# Antibody recognition of an acidic helix on Streptomyces arsenate reductase

Charged side chains give up favorable contacts with water when a binder covers them, and the binder has to repay that cost. This site on Streptomyces arsenate reductase poses that problem with a helix bearing several carboxylates and an arginine, next to nonpolar strand and loop residues. The binder is an antibody Fv. All structures and effects on binding described here are computed, and none has been tested by experiment.

Target sequence: MEDGFSRTVGGMEIWINPACSKCRSAIELLDAEGADYTVRRYLEDVPSEDEIRDVLERLGLEPWDITRTQEAVAKELGVKEWPRDESSRDRWVKALAEHPKLIQRPIITADDGTAVVGRTDEAVRDAASRVES

Starting design: VH: QVQLVESGGGLIQPGGSLRLSCAASGFTISSREVSWVRQAPGKGLEWVSVIDEDGSTSYADSVKGRFTISRDNSKNTLYLQMNSLRAEDTAVYYCARDLKVFNNLAYWGQGTLVTVSS VL: QSALTQPPSASGSPGQSVTISCTGTSSEIGNTNGISWYQQHPGKAPKLMIYEVSTRFSGVPDRFSGSKSGNTASLTVSGLQAEDEADYYCSSYIKSSKSYVFGGGTKLTVL

Residues are numbered sequentially along each chain, without an antibody numbering scheme. Each variant is made from and compared with the baseline, the best design up to that point.

## Light CDR-L2 and its neighboring framework

Mutating light F to D at position 57 and S to D at position 58 brings a large predicted loss. In the baseline, light F57 rests against target E28, and the backbone of light S58 hydrogen bonds to the same glutamate. The variant has no reliable pose. Repulsion between the new carboxylates and target E28 is a plausible cause, as is the loss of aromatic packing.

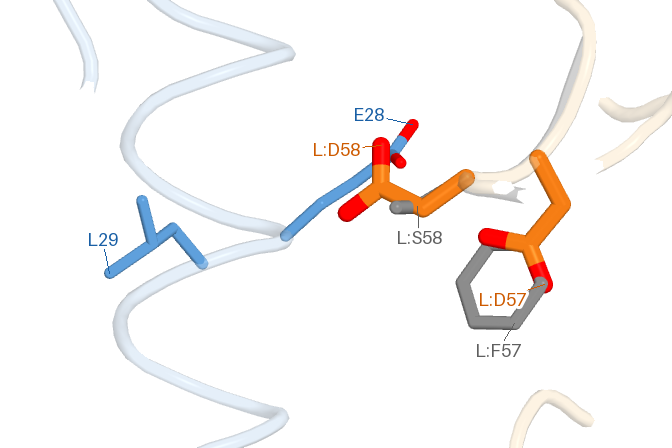
Light F57D and S58D are overlaid on the baseline pose near target E28 and L29, with old side chains gray, new ones orange and target residues blue. Dashes in these pictures mark polar contacts in a single prediction; the text goes by what most predictions agree on, which may be fewer bonds.

The variant with light Y to F at position 51 and R to T at position 56 ranks far lower. Framework residue light Y51 lies against target E28 and hydrogen bonds to it, whereas light R56 only grazes it. Phenylalanine lacks the donor hydroxyl and threonine lacks the positive charge, so either mutation could matter. The new contacts cannot be modeled with confidence.

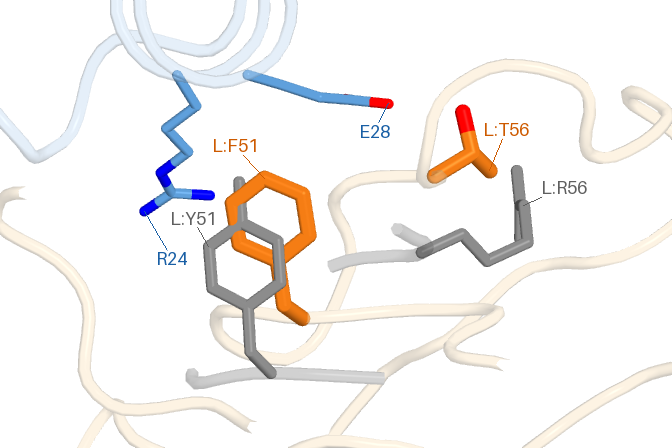
Light Y51F and R56T are shown with target R24 and E28.

Pairing light Y to F at position 51 with R to G at position 56 also scores far below the baseline, again without a dependable pose. The missing hydrogen bond to target E28 is a natural suspect, but both variants also remove light R56, so the causes remain entangled. The starting design stays the baseline.

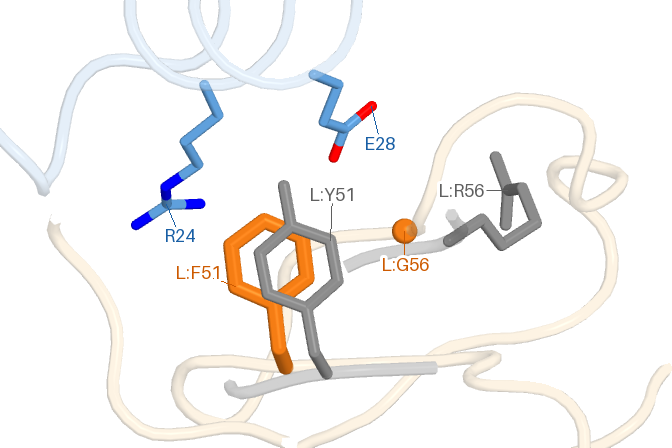
Light Y51F and R56G appear beside target R24 and E28.

## Heavy CDR-H3 and CDR-H1 along the helix

Heavy Y to F at position 107 is computed to be favorable and is carried forward. This CDR-H3 tyrosine contacts target D31 and hydrogen bonds to the backbone of target A32. Phenylalanine packs against both residues, and light E52 gains a salt bridge to target R24. The hydroxyl may not repay the cost of its burial here.

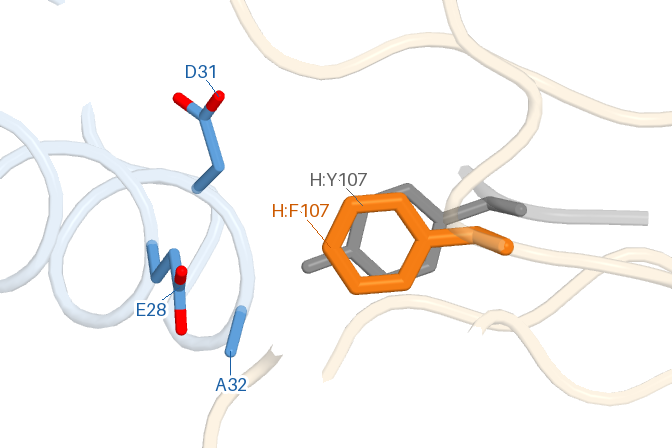
Heavy Y107F is shown with target E28, D31 and A32.

Heavy L to M at position 99, together with light S to L at position 58, ranks level with the baseline and is not retained. Heavy L99 covers target E28 and D31, while methionine shifts to I27 and E28. Light L58 keeps the hydrogen bond to target E28, as a backbone interaction can. Elsewhere, heavy R97 loses its salt bridge to target D31 and heavy V101 loses contact with target P18 and V39, without an evident net penalty.

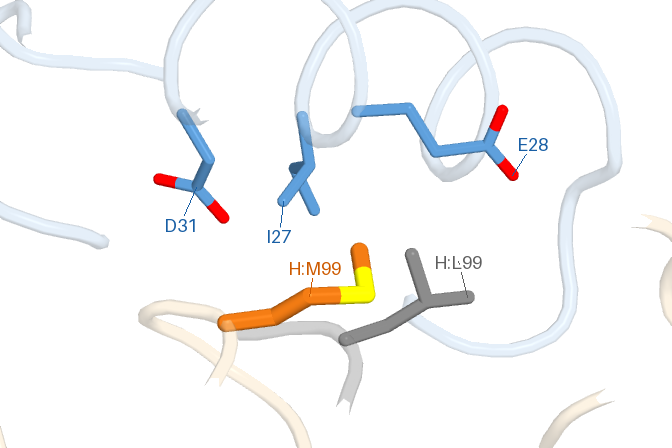
Heavy L99M is drawn beside target I27, E28 and D31.

Heavy R to Y at position 32, in CDR-H1, ranks lower and is set aside. The arginine forms a salt bridge with target D31. Tyrosine instead packs against and hydrogen bonds to that aspartate, and also bonds to the backbone of target A35. Heavy V2 gains contact with target A32, but heavy R97 trades its salt bridge for a bond to the target D31 backbone, and light E52 loses its bridge to target R24. The lost ion pairs may outweigh the additions in this context.

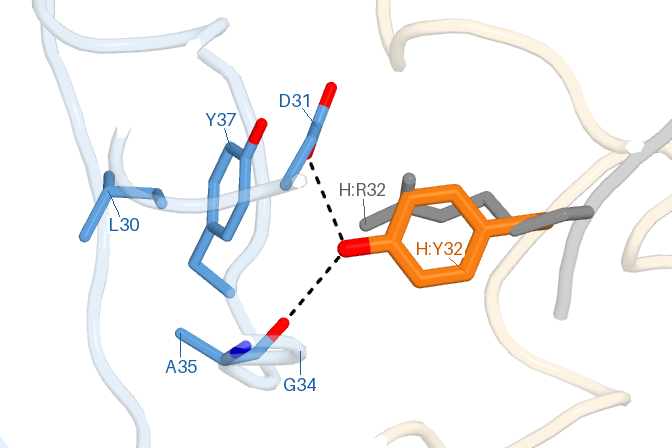
Heavy R32Y is shown among target L30, D31, G34, A35 and Y37.

Heavy K to W at position 100 is predicted to be severely damaging. The CDR-H3 lysine lies along target Y37 and V39 while its backbone hydrogen bonds to target D31. No trustworthy pose emerges for tryptophan, whose rigid ring may not fit where a slender, flexible chain does. The baseline keeps lysine.

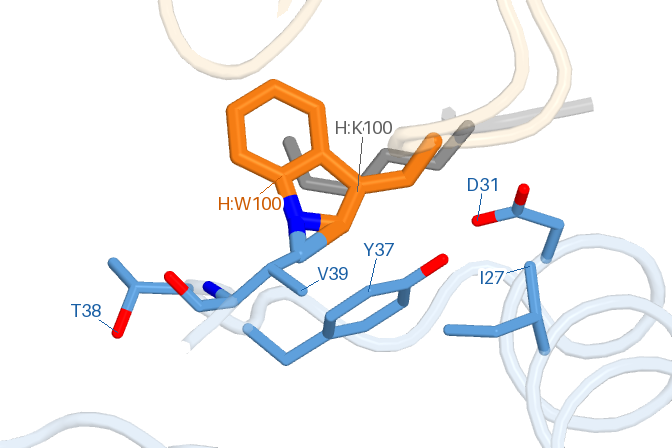
Heavy K100W appears with target I27, D31, Y37, T38 and V39.

Combining heavy G to S at position 26 with D to S at position 98 gives a predicted gain and a new baseline. Heavy position 26, in CDR-H1, only skirts target E33 and G34 before and after. Heavy D98, in CDR-H3, brushes target D31, while serine makes no lasting contact. Heavy V2 gains a backbone-to-backbone hydrogen bond with target A32, and heavy R97 exchanges its salt bridge with target D31 for a bond to that residue's backbone. Reduced repulsion or adjusted loop geometry could be responsible, though neither mutation is tested alone.

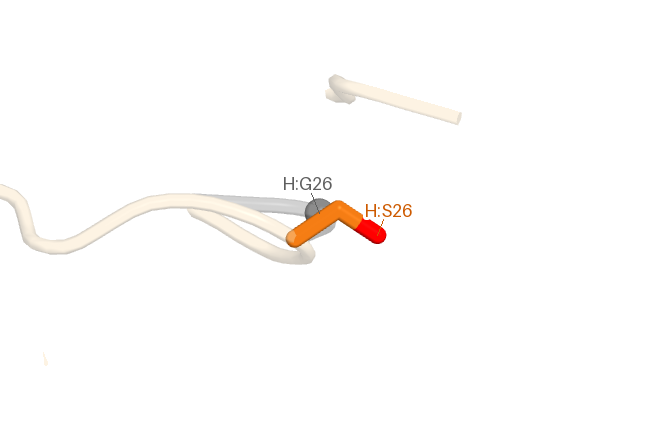
Heavy G26S is shown with no target residue near enough to draw.

Heavy R to Y at position 32, now with heavy R to N at position 97, scores above the baseline, and both mutations are kept. Tyrosine again replaces the salt bridge to target D31 with packing and a hydrogen bond. Asparagine gives up the bond from heavy R97 to the target D31 backbone and makes no stable contact. In CDR-H1, heavy F27 now meets target G34 and heavy T28 hydrogen bonds to target D36. Because the tyrosine alone is unfavorable in the earlier baseline, its value appears to depend on heavy N97, the two new serines, or both.

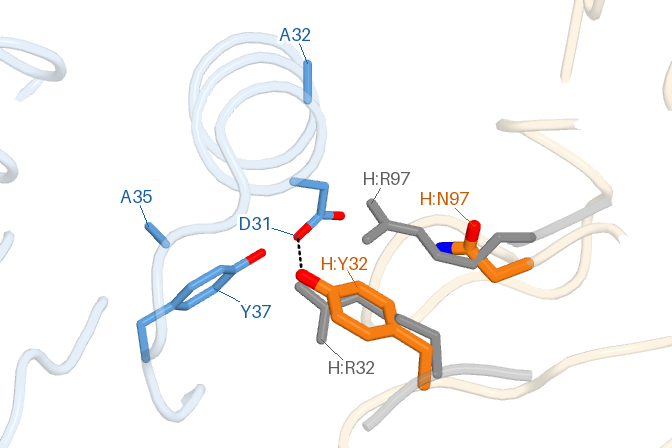
Heavy R32Y and R97N are drawn with target D31, A32, A35 and Y37.

## The flanks of the site

Light T to A at position 55, in CDR-L2, is predicted to be tolerated, with no gain, and is not adopted. A hydrogen bond to target R24 becomes simple packing, and light E52 loses contact with that arginine. The hydrogen bond seems to contribute little, perhaps because water can replace it.

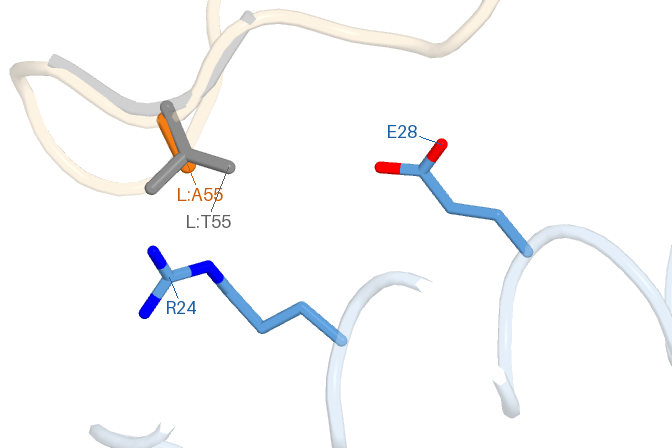
Light T55A is shown beside target R24 and E28.

With heavy S to D at position 26 and light F to L at position 57, the ranking is essentially unchanged and the baseline stands. Heavy position 26 stays at the margin of target E33 and G34, while heavy V2 gains contact with E33. Light L57 preserves the packing against target E28, suggesting that an aliphatic side chain can stand in for the ring.

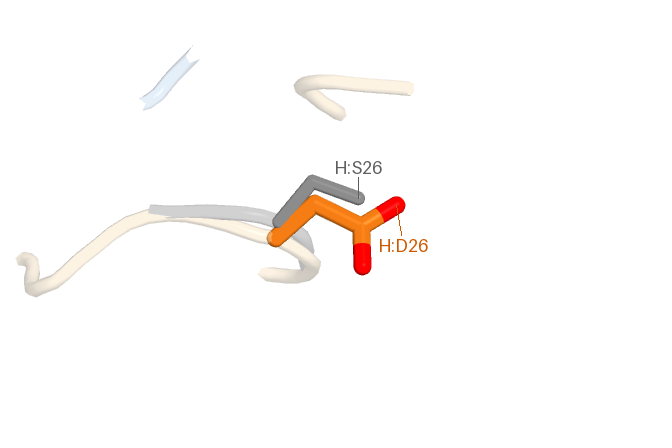
Heavy S26D appears with no target residue within drawing range.

## The heavy-chain packing surface

Heavy Y to W at position 32 plus F to M at position 102 is computed to be strongly unfavorable and is dropped. Tryptophan still touches target D31 but loses the hydrogen bond. Methionine, in CDR-H3, contacts target P18 and R24 as phenylalanine does. Heavy K100 leaves target V39, gaining contact with D31 and a bond to the Y37 backbone. The missing hydroxyl, the loss of a flat ring against proline and arginine, or the altered lysine contacts could each contribute.

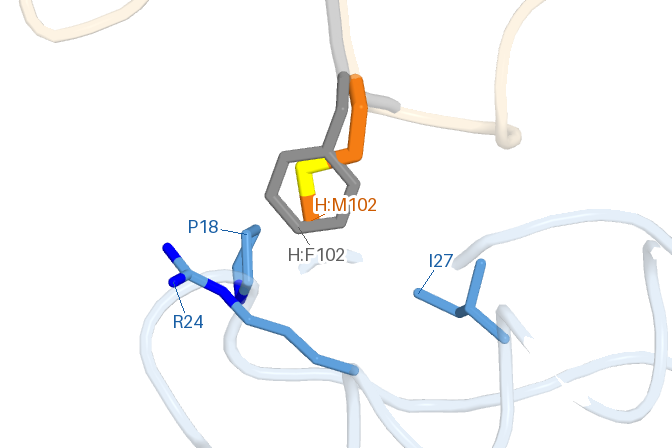
Heavy F102M is shown with target P18, R24 and I27.

A large predicted loss follows heavy Y to T at position 32 with L to K at position 99. In the baseline, heavy Y32 bonds to target D31 and heavy L99 covers target E28 and D31, but the variant cannot be placed reliably. Threonine may be too short, and lysine may be costly to bury despite the nearby acids.

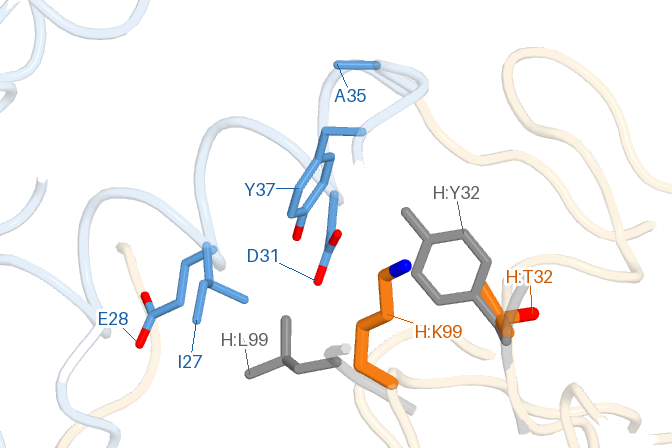
Heavy Y32T and L99K are overlaid on the baseline pose near target I27, E28, D31, A35 and Y37.

Heavy L to Y at position 99 with F to L at position 107 ranks far lower, leaving the baseline intact. The original pair covers target E28, D31 and A32, and the variant yields no convincing pose. Tyrosine may crowd the helix, or leucine may underfill the space left by the ring.

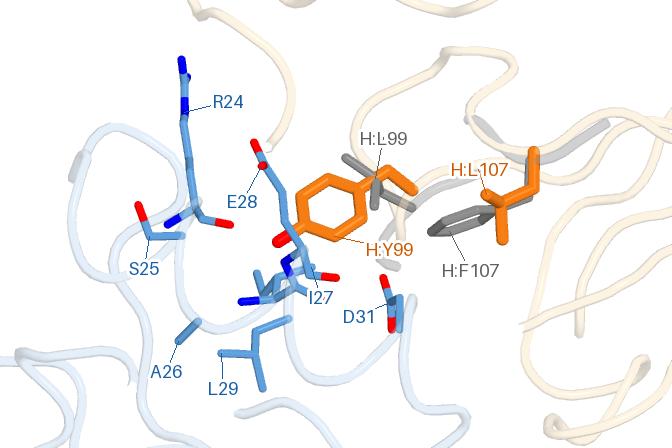
Heavy L99Y and F107L are superposed on the baseline pose beside target R24 through L29 and D31.

## The complete interface

The best design carries heavy G26S, R32Y, R97N, D98S and Y107F, with an unchanged light chain. It ranks far higher than the start, and its interface is predicted with confidence.

Final design: VH: QVQLVESGGGLIQPGGSLRLSCAASSFTISSYEVSWVRQAPGKGLEWVSVIDEDGSTSYADSVKGRFTISRDNSKNTLYLQMNSLRAEDTAVYYCANSLKVFNNLAFWGQGTLVTVSS VL: QSALTQPPSASGSPGQSVTISCTGTSSEIGNTNGISWYQQHPGKAPKLMIYEVSTRFSGVPDRFSGSKSGNTASLTVSGLQAEDEADYYCSSYIKSSKSYVFGGGTKLTVL

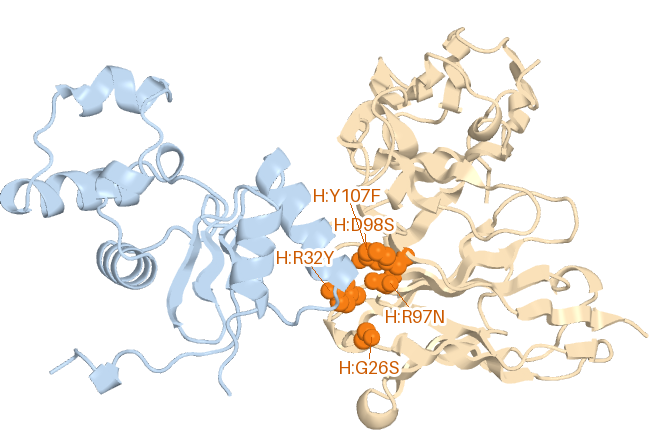
The final complex shows the target in pale blue, the binder in pale orange and side chains that differ from the start as orange spheres.

The predictions favor surrounding target E28 and D31 with close packing and neutral hydrogen-bond donors. Light Y51, F57 and S58 engage E28, heavy Y32 and F107 engage D31, and heavy L99 spans both. Heavy Y32 is favored in the company of heavy S26, N97 and S98. Heavy V2, F27 and T28 extend the interface over target A32, G34 and D36. The adjoining patch takes slender heavy K100 against target Y37 and V39, compact heavy V101 against I16 and V39, and aromatic heavy F102 against P18 and R24.

Heavy position 26 and light position 55 appear permissive, and leucine seems acceptable at light 57 or 58. The models disfavor tryptophan at heavy 100. On evidence from paired mutations only, they also argue against acids at light 57 and 58, losing the light Y51 hydroxyl along with R56, tryptophan or threonine at heavy 32, lysine or tyrosine at heavy 99, and removing the rings at heavy 102 or 107.